Researcher: What stands out at this site is a glutamate at the start of a helix, with an aspartate just before it and greasy residues after it. The target is a Nudix hydrolase domain-containing protein from Chromobacteriaceae, possibly one domain of it, and the binder is an antibody Fv. I'll write H: and L: for the binder's heavy and light chains, and leave target residues without a prefix. Numbering runs straight along each chain.

Target sequence: MGDRRLAVARFCFPGGQLEEFGQCEAGLPLPAAQRKQRASIVIIENGRLLLMRRVKPGKEYYVLPGGNIKRNETPAMACVRETREETGLNVWLEEGPLCVLESESRTEHVFVAREHRGMLRLGGPELAKLSPDNHYELVWLDAEALAMVKLRPKSLRPHCLARLGAVDGTRA

Starting design: VH: EVQLQQSGPELEKPGASVKISCMASGYTFTYHAINWVKQSNGKSLEWIGNILPGYGVIRYNQKFKDKATLTVDKSSSTAYMQLKSLTSEDSAVYYCARRGYPPPPDPAFQYWGQGTSVTVSS VL: DIVMTQSPATLSVTPGDRVSLSCRASQSVGDRLHWYQQKSHESPRLLIKYASESVIPSRFSGSGSGSDFTLSINSVEPEDVGVYYCQNTYSYPLTFGSGTKLEIK

Predicted structure:
Amino acid sequence: MGDRRLAVARFCFPGGQLEEFGQCEAGLPLPAAQRKQRASIVIIENGRLLLMRRVKPGKEYYVLPGGNIKRNETPAMACVRETREETGLNVWLEEGPLCVLESESRTEHVFVAREHRGMLRLGGPELAKLSPDNHYELVWLDAEALAMVKLRPKSLRPHCLARLGAVDGTRA
Amino acid sequence: EVQLQQSGPELEKPGASVKISCMASGYTFTYHAINWVKQSNGKSLEWIGNILPGYGVIRYNQKFKDKATLTVDKSSSTAYMQLKSLTSEDSAVYYCARRGYPPPPDPAFQYWGQGTSVTVSS
Amino acid sequence: DIVMTQSPATLSVTPGDRVSLSCRASQSVGDRLHWYQQKSHESPRLLIKYASESVIPSRFSGSGSGSDFTLSINSVEPEDVGVYYCQNTYSYPLTFGSGTKLEIK
């Protein structure tokens, strides 16, 4: 047993310098009251990031496309399935997640599309929930727009901005 | 009010480098990208790229990625563009420019610097 | 790259004329098309954003969507002399048209 710390949530980010996260500690378990497990995806096309715009009474915010990981899925499998369901896109992922983000209520496994194909369209459970008071829309945002909007979780912003810069093959 | 003040005219020889500055005032410098535009022969406009100072995110037009280097100094609210290995084709007026205010993000360039003339003599 | 084609290259007019300047994109840009005026020895000045939204209350109006756009000046005045540019902001790289020079006969 020893000196293991209870329920320390850590986020890993390859490359290190732009993230707000600490190191991952291998082998530490999550709390018994586990957070909801989600897989989500970074898709970049021509310098713009694909996001889901959510508008509800008194709220407007943006999230990556994604959804819940099922019991019999890896996070990567869930990412591919949810992306097809929500956006109509077939994706091929880069190896390993870009990052794993923890919040009070959920763990988000974030992947990057190495390649995507298909016709973009809103689908899945989000399409069924559309109403005058509950609007969902797929949008493409550049880096400047991404810096301005309400992004959930907020910790995604530096990761997404770094990828938008890397796609151009430049880094300041 | 938003202002973009550029450095003065430059006269250089082929093969040299030049660094143009664009000092921003009247807004929070880190929130808005600075775009750079080349105007050749007093007419042709070409977008060179932009830099978002808060995160150092840079996007280049591929035509210029081996010619121009974009940087910022956040403490002085100043953006810079360095042009290297100058040739006569680099002789132009160079502008810095910024987009208007969101929402939704206004993609048009509402604010422009006064321009910096670069002349490369043979 | 999206190529923006402006015509005519030069337009010579009489004060009071109503004129139209054309801008065509090599593929659809939706409404992400903007118009600038540049007078001699000045920086470009934004006139129209989003194809038709006037920035400056004036004789200038914009129309079109997709790939064909028009800037109209309902009664040309001598101070309108300059070069007019359209700009694509739909996709990177951002691109400008070659400009239409407006001059008085």

What holds the two together at the start?

Modeller: These are all predictions: the structures are modelled, and the binding outcomes come from scoring those models, not from measurement. In the model, H:Arg99 forms salt bridges with Asp142 and Glu144, while H:Ala33 and H:Leu52 pack near the same helix. H:Tyr55 and H:Val57 rest on a second helix, around Leu161. H:Arg59 reaches Gly47 and Asp168, and the third light-chain loop lines up with Asn46 and Arg48.

Researcher: Take the first mutant, H:H32N with H:R99I. If both went into the binder, would the complex be more or less stable?

Modeller: Much less stable, by prediction, so the working design stays as it is. H:His32, in the first heavy loop, packs on Met148, and H:Arg99, in the third, pairs with Asp142 and Glu144. With both replaced, the model no longer places the binder with confidence. Isoleucine has no charge to offer two acids, which probably hurts, but the pair can't be separated here.

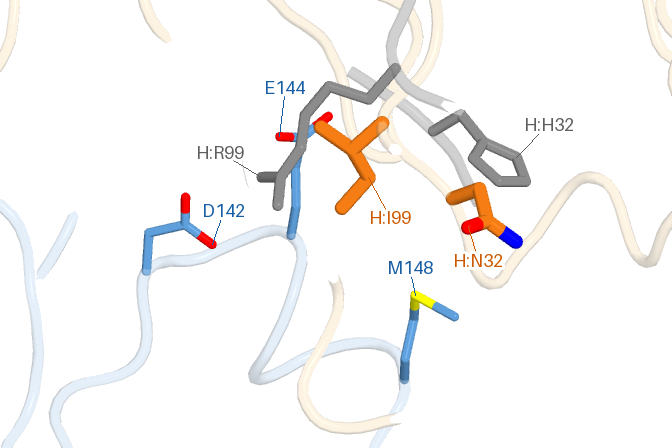
Close-up of H:R99I and H:H32N near Asp142, Glu144 and Met148, with the old side chains gray, the new ones orange and the target's residues blue. Here and below, any dashes link polar atoms that lie close in one sampled model; some don't hold up in repeat predictions, and the text doesn't count them.

Researcher: Next to H:His32 sits H:Tyr31. Would you expect H:Y31F to help this binder engage the target?

Modeller: No, predicted engagement seems unaffected, and the substitution is not carried forward. H:Tyr31 only grazes Glu144 and Met148, and phenylalanine does the same. The ring stays and only the hydroxyl goes, so that hydroxyl probably contributes little.

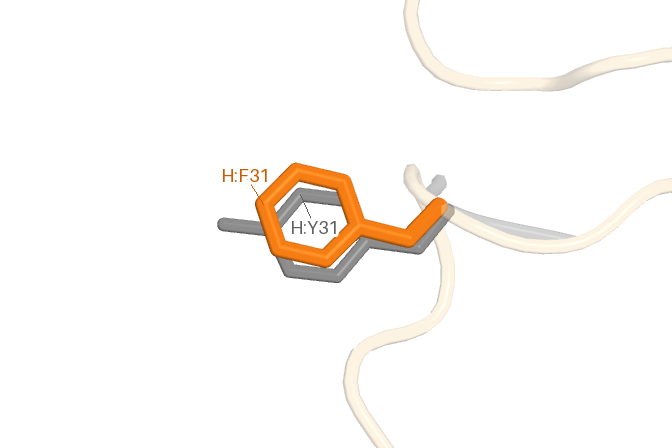
Close-up of H:Y31F, with no target residue near enough to be drawn.

Researcher: What's the binding outcome of H:G100D plus H:Q110D, both in the third heavy loop?

Modeller: A large predicted reduction; the working design is unchanged. Neither H:Gly100 nor H:Gln110 holds a steady contact with the target, yet the mutant has no dependable modelled pose. The contacts don't explain this. Two added negative charges might disturb the loop itself, but that is a guess.

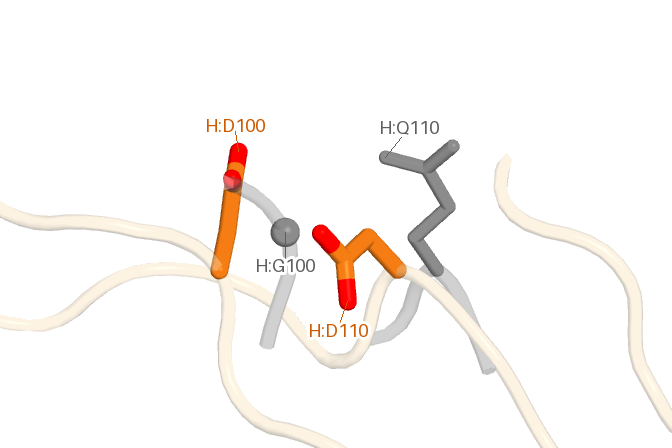
Close-up of H:G100D and H:Q110D, with no target residue near enough to be drawn.

Researcher: Now the second heavy loop. Would H:L52F together with H:Y55W make the complex more or less stable?

Modeller: Far less stable, the prediction says, and neither substitution is kept. H:Leu52 packs on Ala143 and Glu144, and H:Tyr55 on Arg157 and Leu161. Both replacements are bulkier, and the model loses its grip on the binding pose. Crowding is a reasonable inference, though either one could be responsible.

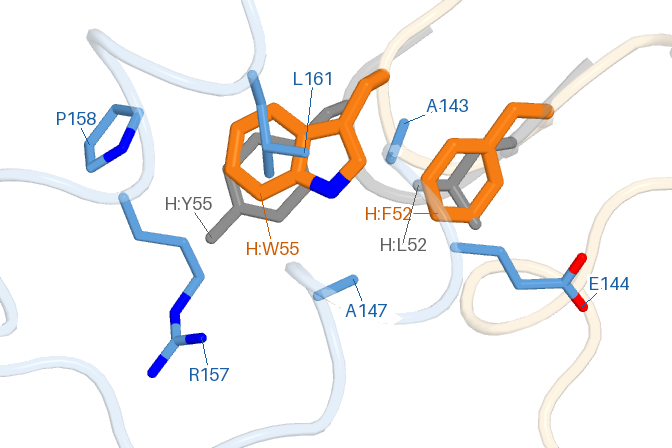
Close-up of H:Y55W and H:L52F beside Ala143, Glu144, Ala147, Arg157, Pro158 and Leu161.

Researcher: Back to H:Arg99, this time alone. Should H:R99Y help the binder engage the target?

Modeller: No, it should hinder engagement severely, as predicted, so arginine stays. This substitution stands by itself, which makes it informative. The salt bridges to Asp142 and Glu144 depend on a positive charge that tyrosine lacks, and no trustworthy pose remains. Aromatic bulk is evidently no substitute in the model.

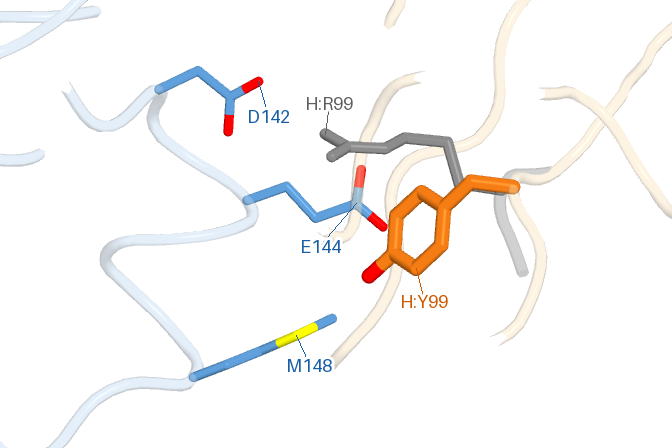
Close-up of H:R99Y, laid onto the earlier design's pose, near Asp142, Glu144 and Met148.

Researcher: What's the binding outcome of H:Y31W with H:L52F?

Modeller: Another large predicted reduction, and the working design stands. H:Tyr31 was only grazing Glu144 and Met148, whereas H:Leu52 was packed on Ala143 and Glu144. The mutant can't be positioned reliably. H:L52F also featured in the earlier pairing with H:Y55W, so its extra size is a suspect in both, but neither test isolates it.

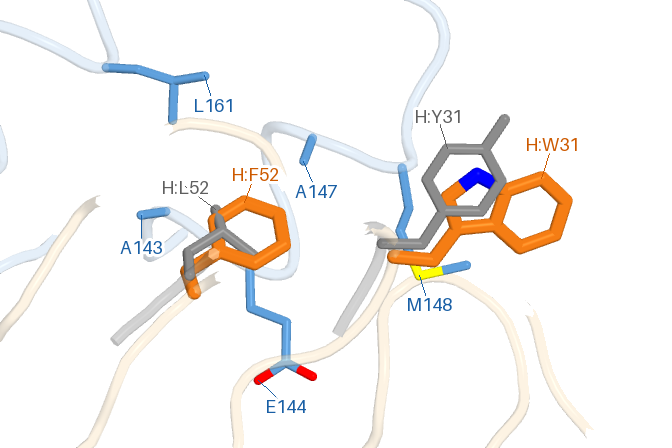
Close-up of H:L52F and H:Y31W beside Ala143, Glu144, Ala147, Met148 and Leu161.

Researcher: If H:L52I and H:R59L went in together, would the complex be more or less stable?

Modeller: Much less stable, according to the prediction; nothing is carried forward. H:Arg59, in the second heavy loop, has a side chain that hydrogen-bonds to the backbone of Gly47 and forms a salt bridge with Asp168. Leucine can do neither, which likely matters. H:L52I is a gentler change, but its share is unknown, since the pose is lost as a whole.

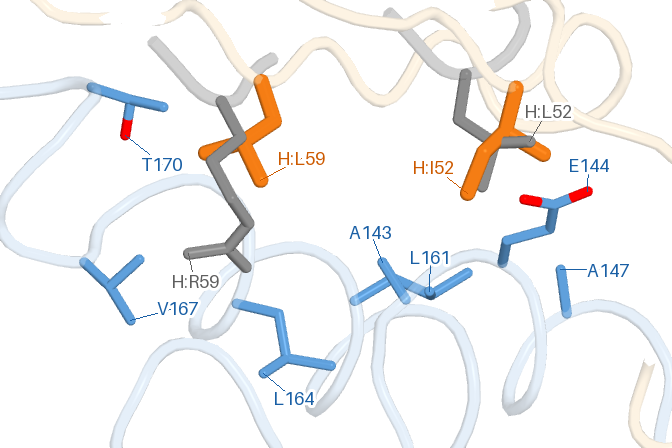
Close-up of H:R59L and H:L52I near Ala143, Glu144, Ala147, Leu161, Leu164, Val167 and Thr170.

Researcher: Then H:L52A on its own: would you expect it to help engagement?

Modeller: No, it should hinder it badly, by prediction, and leucine is retained. Here position 52 is tested alone. Leucine's packing on Ala143 and Glu144 gives way to a much smaller side chain, and the modelled pose becomes unreliable. The likely reason is lost greasy surface.

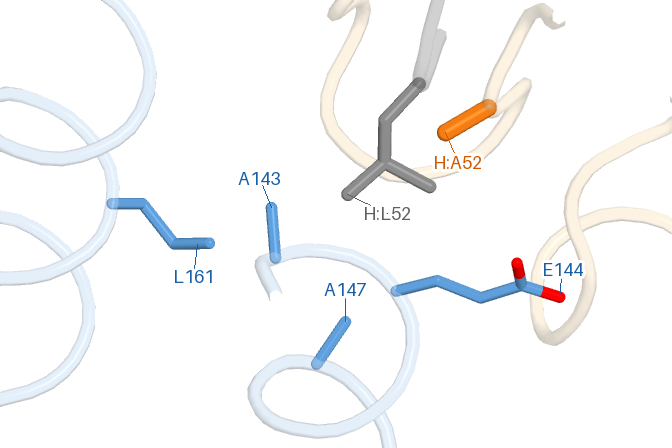
Close-up of H:L52A beside Ala143, Glu144, Ala147 and Leu161.

Researcher: What's the binding outcome of H:H32D with L:T89S?

Modeller: A large reduction is predicted, and the working design is kept. H:His32 packs on Met148, and L:Thr89, in the third light-chain loop, hydrogen-bonds to Arg48 through its backbone. Neither contact can be read with confidence in the mutant. Aspartate, like the asparagine tried earlier, lacks histidine's ring for covering Met148, a plausible cost. Both tests of position 32 had a partner, though.

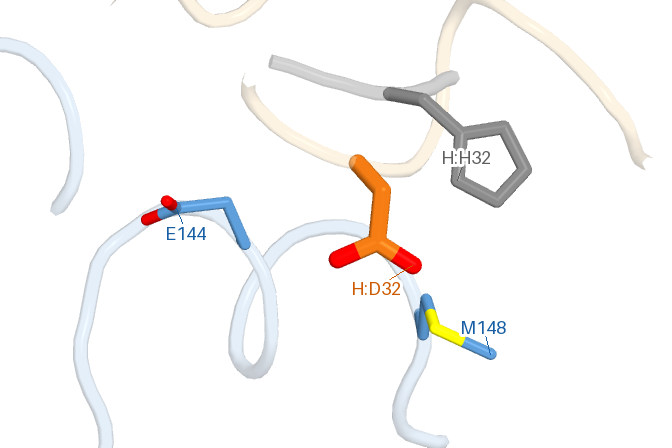
Close-up of H:H32D near Glu144 and Met148.

Researcher: And H:A33Y with H:R59N: more stable or less?

Modeller: Far less stable in the prediction, so both original residues stay. H:Ala33 sits against Glu144 and makes a backbone hydrogen bond to it; H:Arg59 holds Gly47 and Asp168. No confident arrangement survives. Asparagine, like leucine before it, lacks the charge to pair with Asp168, but tyrosine's bulk at position 33 could equally be to blame.

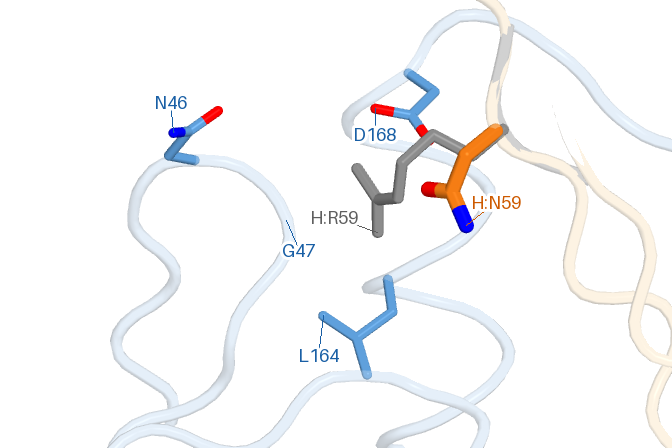
Close-up of H:R59N, laid onto the earlier design's pose, near Asn46, Gly47, Leu164 and Asp168.

Researcher: Would H:Y31K, at the spot where phenylalanine was tried, help the binder engage the target?

Modeller: Yes, it should help, by prediction, and H:Lys31 joins the working design. The contacts remain light: lysine grazes Glu144 and Met148 as tyrosine did, and now Ala147 too. L:Tyr92 loses a backbone hydrogen bond to Asn46. A positive charge near Glu144 may be the benefit, something neither phenylalanine nor tryptophan could supply.

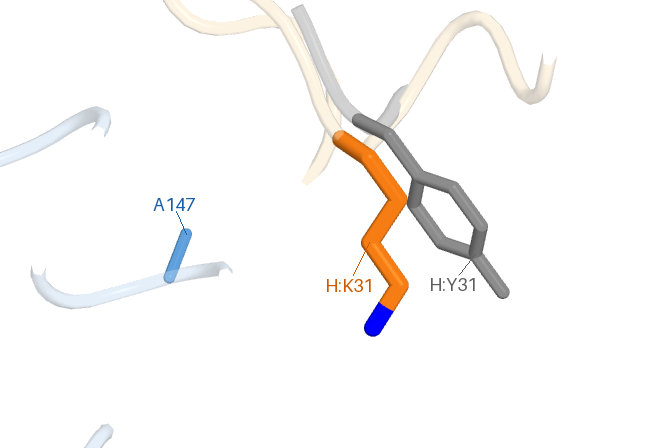
Close-up of H:Y31K near Ala147.

Researcher: On that new working design, what's the binding outcome of L:Y92K?

Modeller: A predicted reduction, so L:Tyr92 stays. This residue, in the third light-chain loop, hydrogen-bonds to Asp142; lysine merely comes near it. Opposite charge alone apparently doesn't make up for losing tyrosine's ring and hydrogen bond.

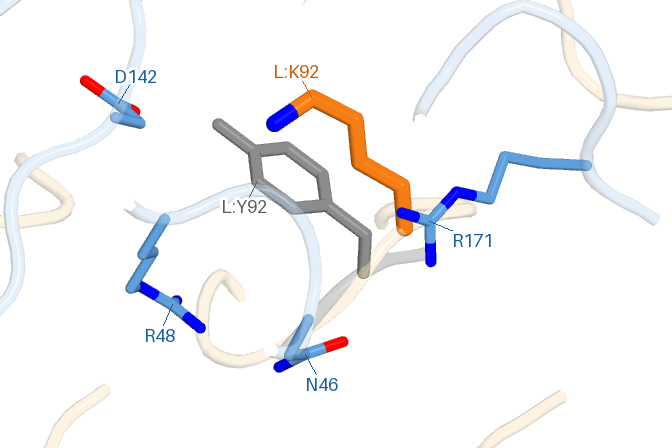
Close-up of L:Y92K near Asn46, Arg48, Asp142 and Arg171.

Researcher: If H:V57H and H:P102M went in together, would the complex be more or less stable?

Modeller: Less stable, the prediction suggests, and neither is adopted. H:Val57 packs on Ala143 and Leu161, but histidine keeps only Ala143. H:Pro102 packs on Ala145 and Met148, and methionine holds no steady contact. The pose shifts, bringing H:Pro104 onto Leu141. That gain seems not to repay the lost greasy packing, though the two substitutions can't be told apart.

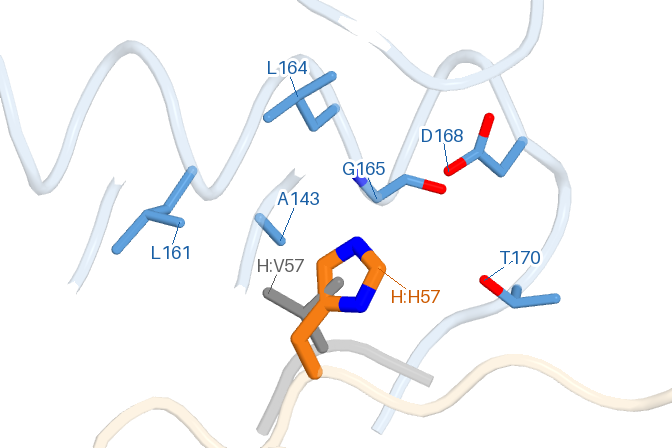
Close-up of H:V57H near Ala143, Leu161, Leu164, Gly165, Asp168 and Thr170.

Researcher: Would you expect H:P103L with L:V29I to help engagement?

Modeller: Yes, the prediction improves, and both enter the working design. H:Pro103 had no steady contact; H:Leu103 packs on Val149, a match of greasy side chains that may help. L:Ile29, in the first light-chain loop, touches nothing on the target, as valine did before it. Nearby, H:His32 gains a hydrogen bond to Glu144 while H:Ala33 loses its packing there. The credit can't be divided.

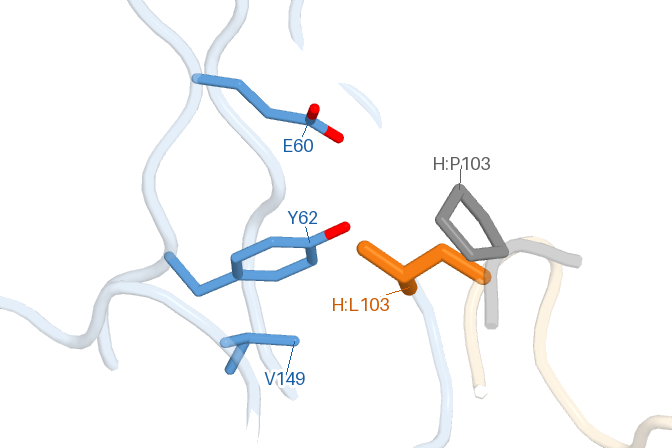
Close-up of H:P103L near Glu60, Tyr62 and Val149.

Researcher: What's the binding outcome of H:R99S plus L:Y92E?

Modeller: A large predicted reduction; the working design holds. H:Arg99 is paired with Asp142, and L:Tyr92 packs on Asn46 and Arg48 and hydrogen-bonds to Asp142. The mutant has no dependable pose. Serine removes the positive charge and glutamate brings a negative one towards Asp142, so a poorer charge match is likely, with blame unassigned.

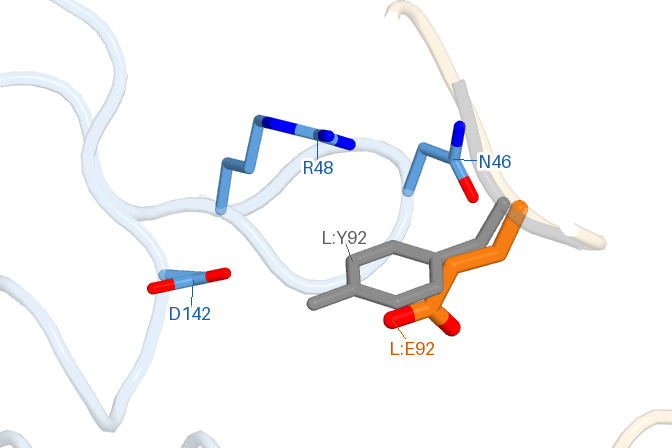
Close-up of L:Y92E, laid onto the earlier design's pose, near Asn46, Arg48 and Asp142.

Researcher: H:G100D returns, now with H:A108G. More stable or less?

Modeller: More stable, by prediction, and both are carried forward. Neither residue steadily touches the target before or after. Elsewhere, H:Ala33 packs on Glu144 again and H:Arg59 bridges to Asp168, while H:His32 gives up its hydrogen bond to Glu144. How the substitutions cause this isn't visible in the contacts. H:G100D fared badly beside H:Q110D, so its effect seems to depend on its partner or on the changed background.

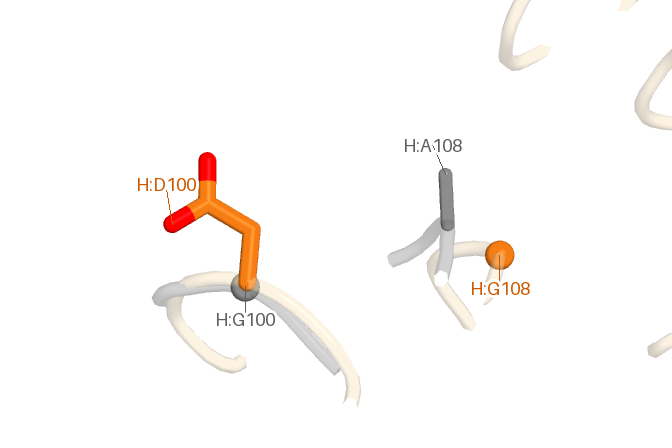
Close-up of H:G100D and H:A108G, with no target residue near enough to be drawn.

Researcher: Which design comes out best overall?

Modeller: That one, with H:Y31K, H:P103L, L:V29I, H:G100D and H:A108G together. It is predicted to be far better than the start, with moderate confidence in its interface.

Best design: VH: EVQLQQSGPELEKPGASVKISCMASGYTFTKHAINWVKQSNGKSLEWIGNILPGYGVIRYNQKFKDKATLTVDKSSSTAYMQLKSLTSEDSAVYYCARRDYPLPPDPGFQYWGQGTSVTVSS VL: DIVMTQSPATLSVTPGDRVSLSCRASQSIGDRLHWYQQKSHESPRLLIKYASESVIPSRFSGSGSGSDFTLSINSVEPEDVGVYYCQNTYSYPLTFGSGTKLEIK

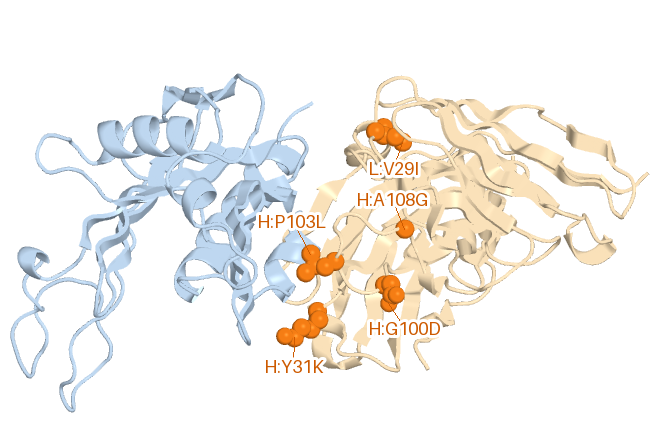
The whole final complex, target pale blue and binder pale orange, with the side chains that differ from the start as orange spheres.

Researcher: So what does this target want from a binder?

Modeller: The predictions favor a positive charge at H:99, facing Asp142 and Glu144; every replacement there failed, including tyrosine alone. They favor leucine at H:52, where alanine alone was enough to lose the pose; phenylalanine and isoleucine failed only in company. H:Arg59 probably matters for Asp168, and H:His32 for Met148, but both were only tested alongside other changes. L:92 wants tyrosine, whose ring and hydrogen bond lysine couldn't replace.

At the edge, H:31 tolerates phenylalanine and gains from lysine. Small or greasy residues suit H:33, H:57 and H:102 against the helices, with less certainty. Avoid stripping positive charge from the acidic patch, putting acids beside it, or trimming the greasy contacts. And treat the loop residues that don't touch the target with care: the predictions move with them, for reasons the contacts don't show.